Student: The target is UPF0102 protein PPOP_2477 from Paenibacillus.

Target sequence: MNESRRGADKRTVNNRSGGLNRKEKGAAAERMAAERLQALGYRIIHKNWRCRSGEIDIIARDGNCWVFIEVRSRYGAAGAVEAAEAIDWRKQHKVRAVAEVYVNRYRLHEAELRFDAVAVALGADPSRPPDITVFRNAF

Starting minibinder: SNWNPTMTNQLVDVVEKHSKKEQQKAINMAKRIIKKHKRKLKKALKDGSEEGKEKAKYYAKGVKHFKKLLKRLQAL

Here is the predicted structure of the unmutated complex.
Amino acid sequence: MNESRRGADKRTVNNRSGGLNRKEKGAAAERMAAERLQALGYRIIHKNWRCRSGEIDIIARDGNCWVFIEVRSRYGAAGAVEAAEAIDWRKQHKVRAVAEVYVNRYRLHEAELRFDAVAVALGADPSRPPDITVFRNAF
Amino acid sequence: SNWNPTMTNQLVDVVEKHSKKEQQKAINMAKRIIKKHKRKLKKALKDGSEEGKEKAKYYAKGVKHFKKLLKRLQAL
Repeated sequence: MNESRRGADKRTVNNRSGGLNRKEKGAAAERMAAERLQALGYRIIHKNWRCRSGEIDIIARDGNCWVFIEVRSRYGAAGAVEAAEAIDWRKQHKVRAVAEVYVNRYRLHEAELRFDAVAVALGADPSRPPDITVFRNAF
Repeated sequence: SNWNPTMTNQLVDVVEKHSKKEQQKAINMAKRIIKKHKRKLKKALKDGSEEGKEKAKYYAKGVKHFKKLLKRLQAL
């Protein structure tokens, strides 16, 4: 294992990349999250912004506020609840560390900052739109 | 800051729209999260460092929040 190795998931079983199940779902979830955020009036600034400390899924403006956003996708009603736990204590510190690098690089020390989460709950019924919930000030 | 009544209401609304079977899965997930946070709280309290105190505060709030959510879900 792996906090290191992301160990709880099976070894990612050589999913051939082309299988795409997890990566495609992650990319789709991030796209849907961005669309919902834009519909709510957020302005997307960066996606998948990365530095040595890690990555932030979406960075956006909500009015004068700079918002650092983690996107999680899960299935069903249980998935919505799981996504509300979203970011355990260790992950929150990683996201905050990356946000600090961003703030320093773009000189945002006087800016209002916020950390949001977006839960994308995929249904078993593809004919129904997924439930997308934005949790403001999630962490 | 982290978990608040608005978030609880949103989650209840989402879960309520699902079948009873899916609602039970959400209840079970909330129970699992409570158990996890209780375990992590206990561990953090033994740490004694400033980081451990912050972790304990975080997980204690989580237990409180998810217990409230669990009650709301069980009432559906």

Tutor: All structures and changes in binding discussed here are predictions, not measurements.

Student: What do p.Glu51Asp, p.Tyr59Phe and p.Leu73Arg do in the binder's third helix?

Tutor: They are expected to hurt, so the starting design remains our template. Glu51 and Tyr59 both rest against target Trp89. The shorter Asp hardly reaches it, and Phe loses steady contact. Arg73 gives up leucine's faint touch on target Val81. Thinner coverage of Trp89 may be responsible.

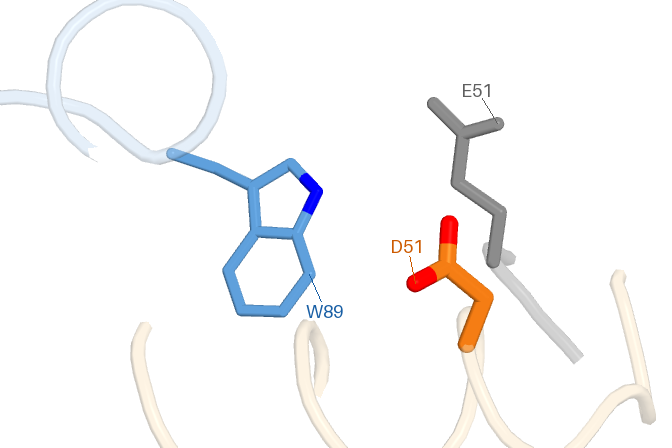
Binder p.Glu51Asp beside target Trp89, with the old side chain gray, the new one orange and target residues blue. Here and below, any dashes link polar atoms that lie close in one sampled model; a bond that most other predictions lack is treated as absent in the text.

Student: What about p.Val14Tyr, p.Lys55Ile and p.Leu73Gln?

Tutor: The predicted effect is negative. In the first helix, Tyr14 keeps valine's contact with target Asp131 and adds Ala80, but binder Gln10 leaves target Thr133. Ile55 still meets target Trp89, and Gln73 stays marginal. These contacts reveal no clear culprit.

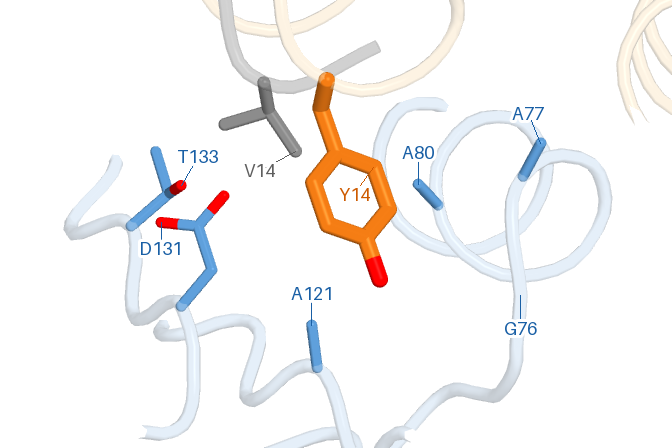
Binder p.Val14Tyr near target Ala80, Asp131 and Thr133.

Student: And p.Val15Trp alone?

Tutor: It is predicted to destabilize the complex greatly. Val15, in the first helix, fits against target Ala77, whereas tryptophan only grazes it. The large ring probably cannot fit the space valine fills.

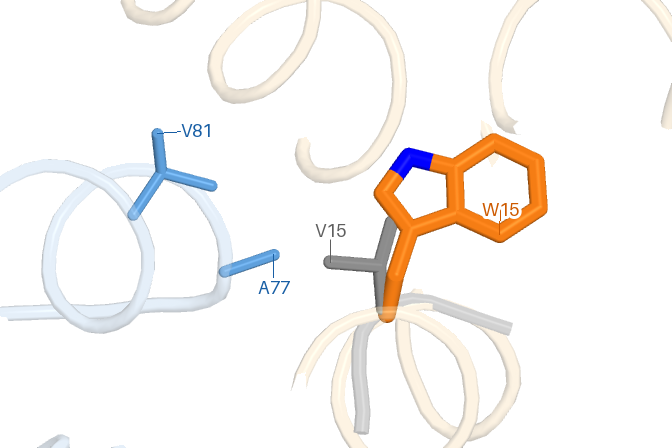
Binder p.Val15Trp with target Ala77 and Val81.

Student: How do p.His18Tyr and p.Phe66Tyr fare?

Tutor: They are expected to help, and this candidate becomes the template. Tyr18, in the loop after the first helix, covers target Gly76 and Ala77 as histidine did. Tyr66, in the third helix, stays against target Glu85, and its added hydroxyl hydrogen-bonds to the backbone of target Ala86. Either change could supply the gain.

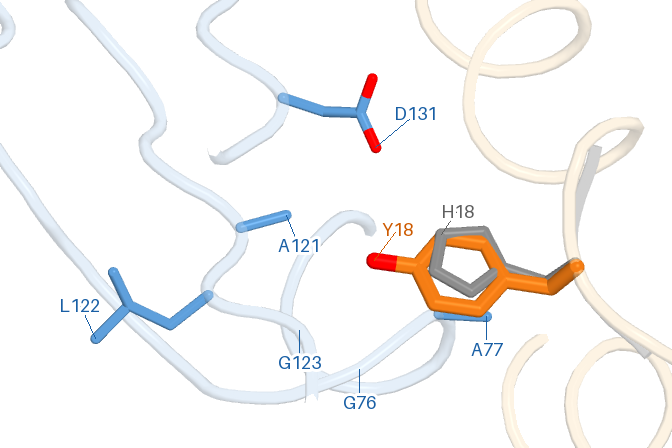
Binder p.His18Tyr near target Gly76, Ala77 and Asp131.

Student: What follows from p.Glu22Ile, p.Leu69Ile and p.Leu73Phe?

Tutor: The predicted effect is strongly negative. Glu22, in the second helix, hydrogen-bonds to the backbone of target Ala77. Isoleucine touches that residue, but its side chain cannot make the bond. In the third helix, Ile69 loses a faint contact with target Val81, while Phe73 settles against it. Binder Tyr18 and Ala26 also lose contacts, suggesting a disturbed fit around target Gly76 and Ala77.

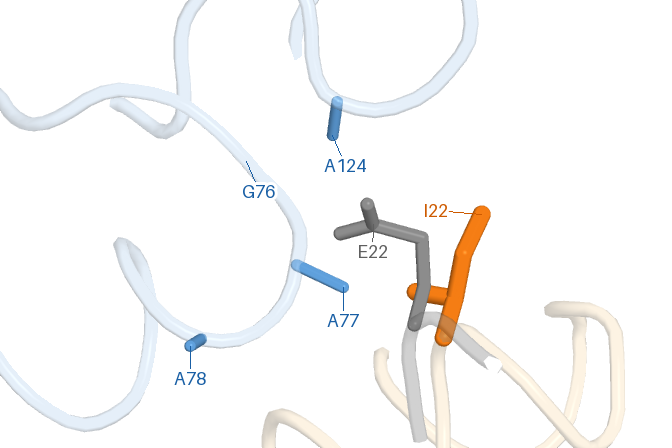
Binder p.Glu22Ile beside target Gly76, Ala77 and Ala78.

Student: What does p.Ala26Leu do?

Tutor: It is expected to hurt badly. Ala26, in the second helix, sits against target Ala77. Leucine meets target Ala78 and Val81 instead, and binder Glu22 loses its hydrogen bond. The extra bulk probably wedges apart closely fitted surfaces.

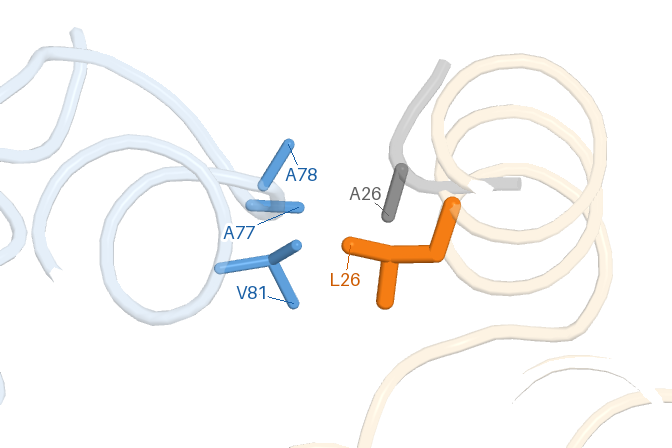
Binder p.Ala26Leu with target Ala77, Ala78 and Val81.

Student: Suppose we make p.Glu22Lys, p.Lys55Trp and p.Leu73Trp?

Tutor: That is predicted to destabilize the complex. Lys22 trades the backbone hydrogen bond for a salt bridge with target Asp131. Trp55 spreads beyond target Trp89 to Asp88 and Arg90, and Trp73 reaches target Val81. Meanwhile binder Gln10 lets go of target Thr133 and Val134, so the new contacts may come at the expense of better ones.

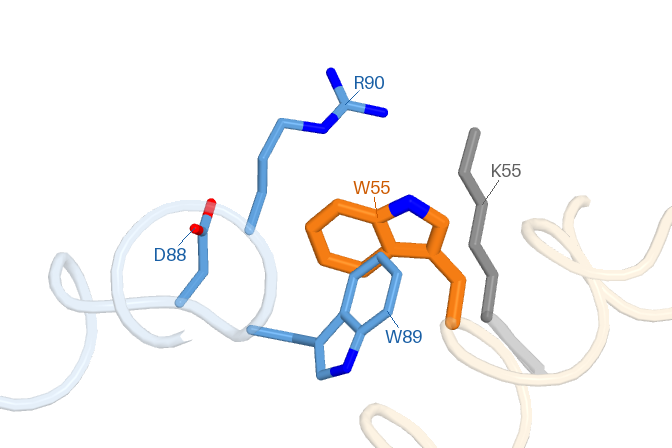
Binder p.Lys55Trp with target Asp88, Trp89 and Arg90, the old binder laid onto the new pose.

Student: How about p.Ile33Val, p.Tyr58His and p.Tyr59Val?

Tutor: Their predicted effect is negative. In the second helix, Val33 keeps target Glu85 but loses Val81. In the third, Tyr58 lies along target Asp88, Trp89 and Gln92, hydrogen-bonding to Gln92 and the Ile87 backbone, while histidine retains only Trp89. Val59 loses an already weak contact. Each side chain shrinks, probably leaving the interface less well filled.

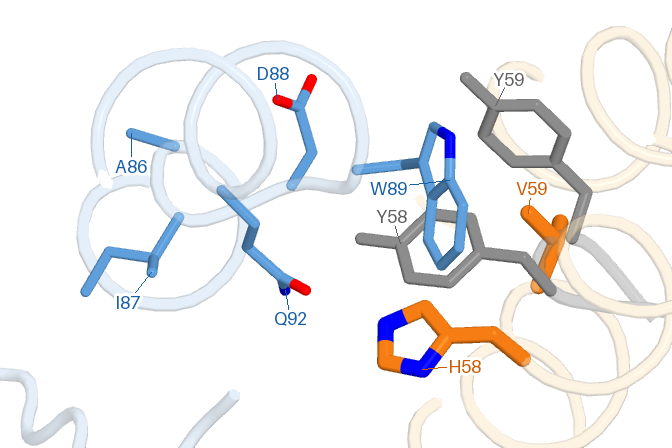
Binder p.Tyr58His and p.Tyr59Val near target Ile87, Asp88, Trp89 and Gln92.

Student: And p.Ala26Glu with p.Tyr58Lys?

Tutor: The pair is expected to hurt. The binder shifts, with Glu26 leaving target Ala77 and hydrogen-bonding to the backbone of Ala80 and Val81. Lys58 keeps none of tyrosine's contacts. Both crowding at 26 and the missing ring at 58 could contribute.

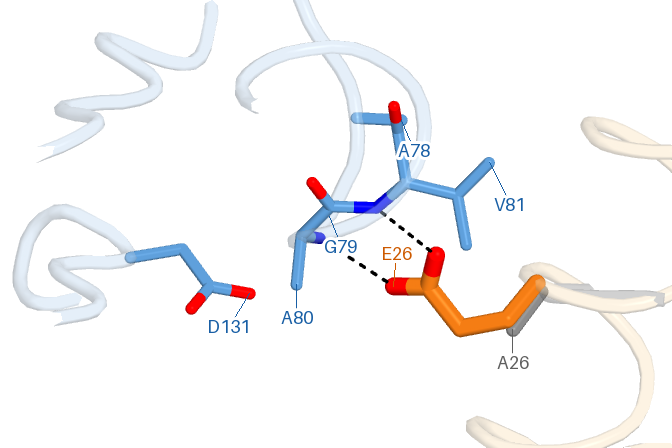
Binder p.Ala26Glu near target Gly79, Ala80 and Val81, the old binder laid onto the new pose.

Student: What happens with p.Trp3Phe, p.Lys17Arg and p.Lys25Ala?

Tutor: They are predicted to stabilize the complex, giving a new template. In the N-terminal loop, Phe3 reaches target Ala86, where tryptophan had no stable partner. Arg17, in the first helix, preserves the salt bridge to target Asp131. Position 25, in the second helix, still only brushes target Ala78, though alanine generally favors helices. The gain cannot be assigned to one change.

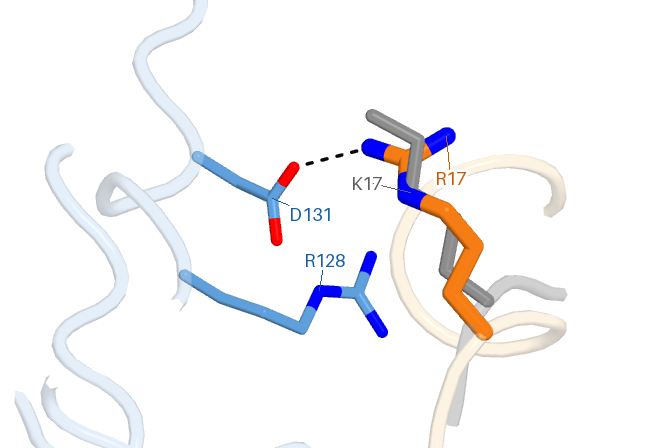
Binder p.Lys17Arg with target Arg128 and Asp131.

Student: What of p.Asn2Leu and p.Gln10Arg?

Tutor: The predicted effect is about neutral, so the template stays. Asn2 only skims the target, whereas leucine lies against target Phe135 and Ala138 and makes a backbone hydrogen bond with Ala138. Arg10 keeps target Thr133 and adds Phe135 and a bond to the Val134 backbone. Contacts lost by binder Phe3, Leu11 and Glu51 may offset these gains.

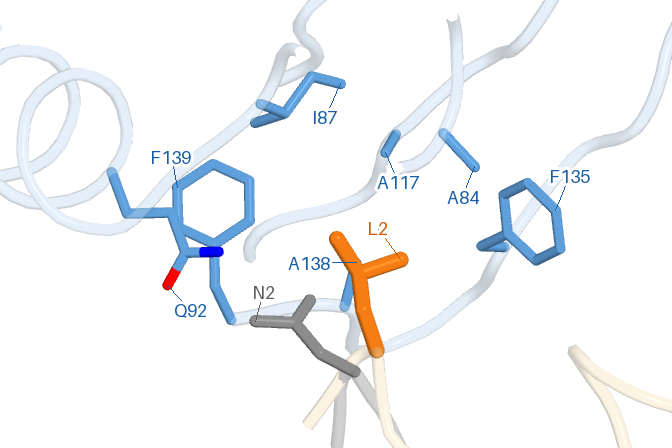
Binder p.Asn2Leu near target Phe135 and Ala138.

Student: And p.Asn2Asp with p.Met29His?

Tutor: These are expected to hurt considerably. Asp2 makes almost no contact. In the second helix, His29 meets target Ala78, Val81 and Glu82 just as methionine did, but binder Ile33 loses target Val81 and binder His37 loses its hydrogen bond to target Glu85. A rigid, polar ring may suit this largely nonpolar patch poorly, though the new charge at 2 could also matter.

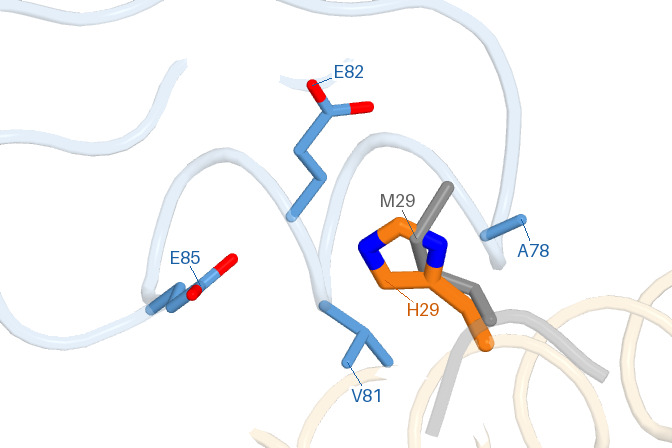
Binder p.Met29His with target Ala78, Val81, Glu82 and Glu85.

Student: What comes of p.Met7Asp, p.Arg17Lys and p.Tyr58Phe?

Tutor: Binding is predicted to stay much the same, and we keep the template. In the first helix, Asp7 largely gives up methionine's contact with target Phe135, and Lys17 lacks the salt bridge. Phe58 loses tyrosine's hydrogen bonds and rests on target Asp88. Those interactions may be dispensable, or new hydrogen bonds from binder Asn2 and Asn4 may compensate.

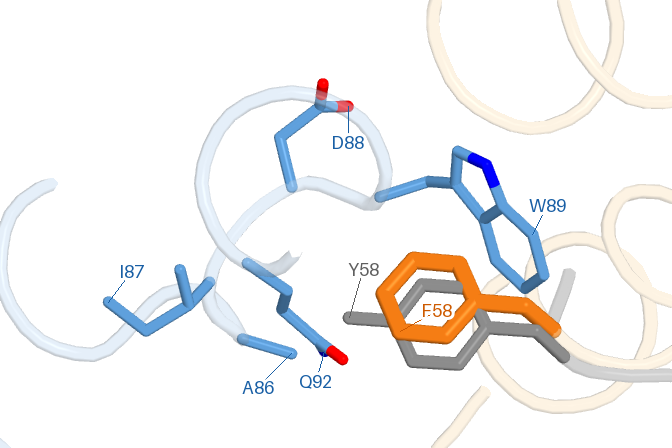
Binder p.Tyr58Phe near target Ile87, Asp88, Trp89 and Gln92.

Student: What about p.Asn2Met by itself?

Tutor: Its predicted effect is positive, and it joins the template. Where asparagine made only glancing contact, methionine nestles among target Ala84, Ala117, Phe135 and Ala138, with a backbone hydrogen bond to Ala138. Its flexible, nonpolar chain seems to suit this hydrophobic patch, reaching alanines that leucine did not.

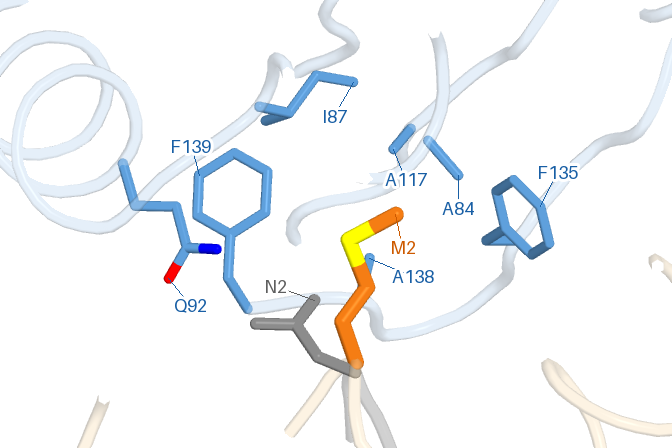
Binder p.Asn2Met among target Ala84, Ala117, Phe135 and Ala138.

Student: How do p.Met2Asp and p.Leu69Val compare?

Tutor: They are predicted to destabilize the complex. Asp2 loses methionine's nonpolar contacts and backbone bond, plausibly because burying a charge there is costly. Val69 falls short of target Val81, which leucine reaches in this template.

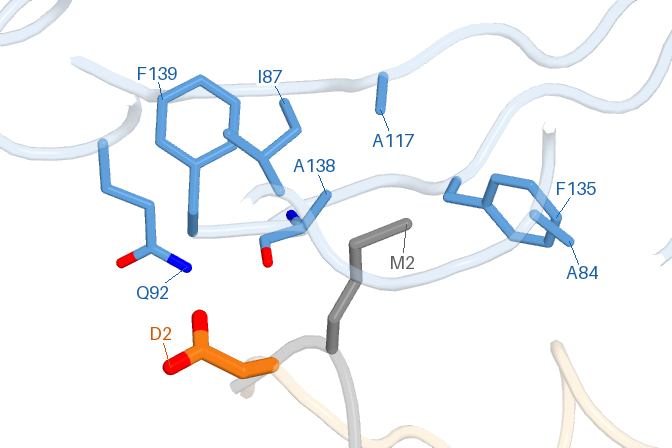
Binder p.Met2Asp near target Phe135, Ala138 and Phe139.

Student: And p.Tyr18Asp with p.Ala26Asn?

Tutor: The predicted effect is strongly negative, and the binder cannot be placed reliably, so its new contacts are unknown. In the template, Tyr18 covers target Gly76, Ala77 and Arg128 and hydrogen-bonds to Asp131. Aspartate might repel that acid, while asparagine might crowd target Ala77.

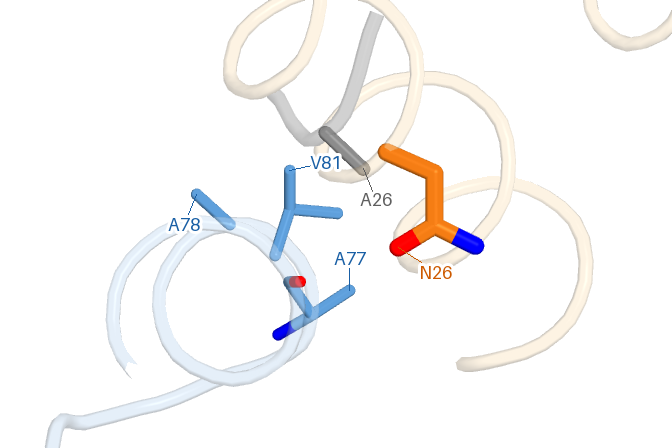
Binder p.Ala26Asn with target Ala77, Ala78 and Val81, the variant laid onto the earlier design's pose.

Student: What do p.Met2Asn, p.Met29Ala and p.His37Tyr do?

Tutor: They are expected to hurt. Asn2 leaves the hydrophobic patch for target Gln92 and Phe139, undoing a change that was favorable alone. Ala29 no longer reaches target Glu82, and Tyr37, in the second helix, loses histidine's hydrogen bond to target Glu85. These losses may add to the cost.

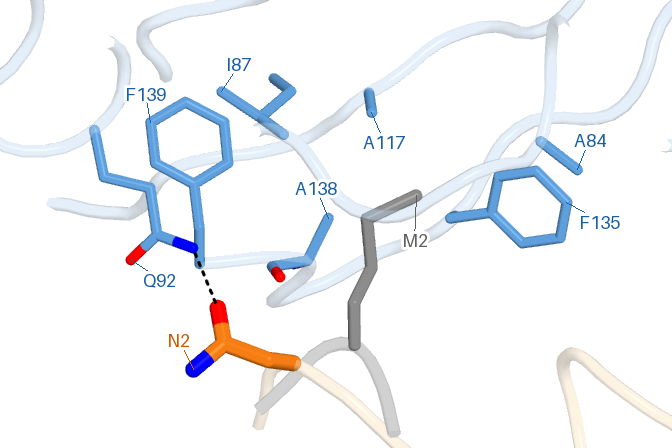
Binder p.Met2Asn near target Gln92, Phe135 and Phe139.

Student: How about p.Ala25Gln, p.Tyr58Glu and p.Leu69Phe?

Tutor: They are predicted to destabilize the complex severely. Gln25 remains peripheral, and Phe69 keeps target Val81. Glu58 still touches target Trp89 but loses Asp88 and the bond tyrosine makes to the Trp89 backbone in this template. Repulsion from Asp88 is a possible cause, and binder Met2 also slips off target Ala138.

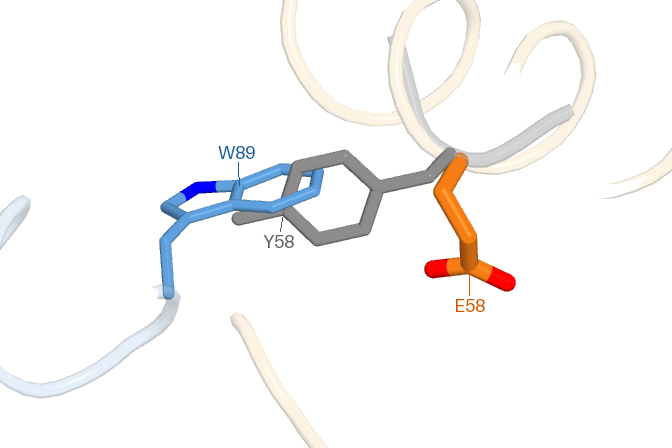
Binder p.Tyr58Glu beside target Trp89, the old binder laid onto the new pose.

Student: What about p.Met7Gly and p.Met29Val?

Tutor: The predicted effect is roughly neutral, leaving the template unchanged. Gly7 nearly loses target Phe135, again suggesting that Met7 is not essential. Val29 keeps methionine's contacts with target Ala78, Val81 and Glu82, so a smaller hydrophobic residue appears adequate.

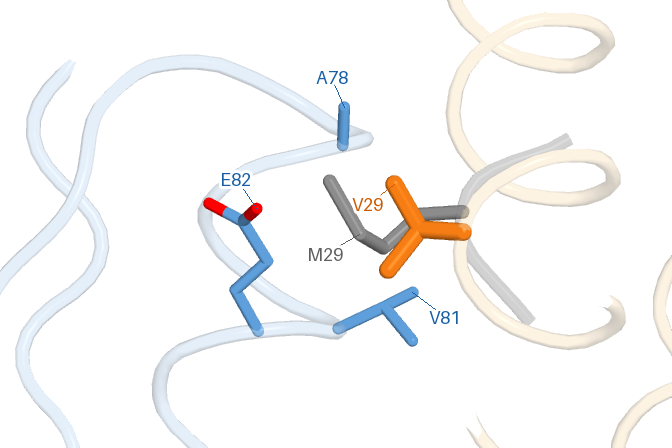
Binder p.Met29Val with target Ala78, Val81 and Glu82.

Student: Which design is best overall?

Tutor: The template carrying p.Asn2Met, p.Trp3Phe, p.Lys17Arg, p.His18Tyr, p.Lys25Ala and p.Phe66Tyr. It is predicted to bind far better than the starting design, with a confidently modelled interface.

Final sequence: SMFNPTMTNQLVDVVERYSKKEQQAAINMAKRIIKKHKRKLKKALKDGSEEGKEKAKYYAKGVKHYKKLLKRLQAL

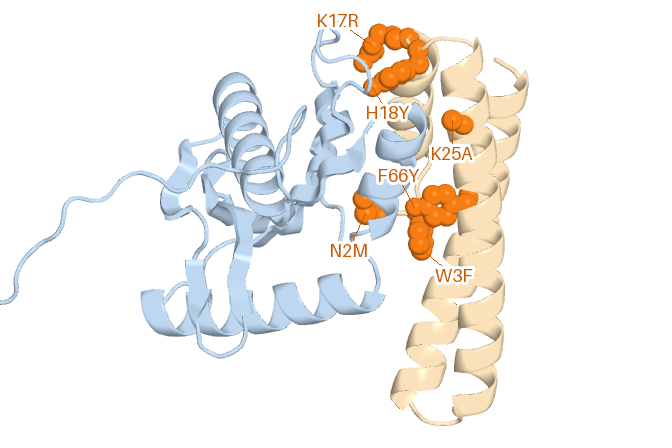
The whole final complex, with the target pale blue, the binder pale orange and side chains that differ from the start as orange spheres.

Student: So what does this target want from a binder?

Tutor: The predictions favor nonpolar contact around target Ala84 and Phe135, supplied by binder Met2 and Leu11. Near target Ala77, they favor small side chains, Val15 and Ala26, flanked by Tyr18 and the hydrogen-bonding Glu22. Target Val81 suits hydrophobic residues at binder positions 29, 33 and 69. Target Glu85 is met by binder Lys36, His37 and Tyr66, target Asp131 by Arg17 and Tyr18, and the region around target Trp89 by a six-membered aromatic ring at 58. Position 7 seems tolerant.

The clearest thing to avoid is added bulk at 15 or 26. Aspartate at 2 or 18, histidine at 29 and charge at 58 also look unfavorable, though each appears only alongside other changes.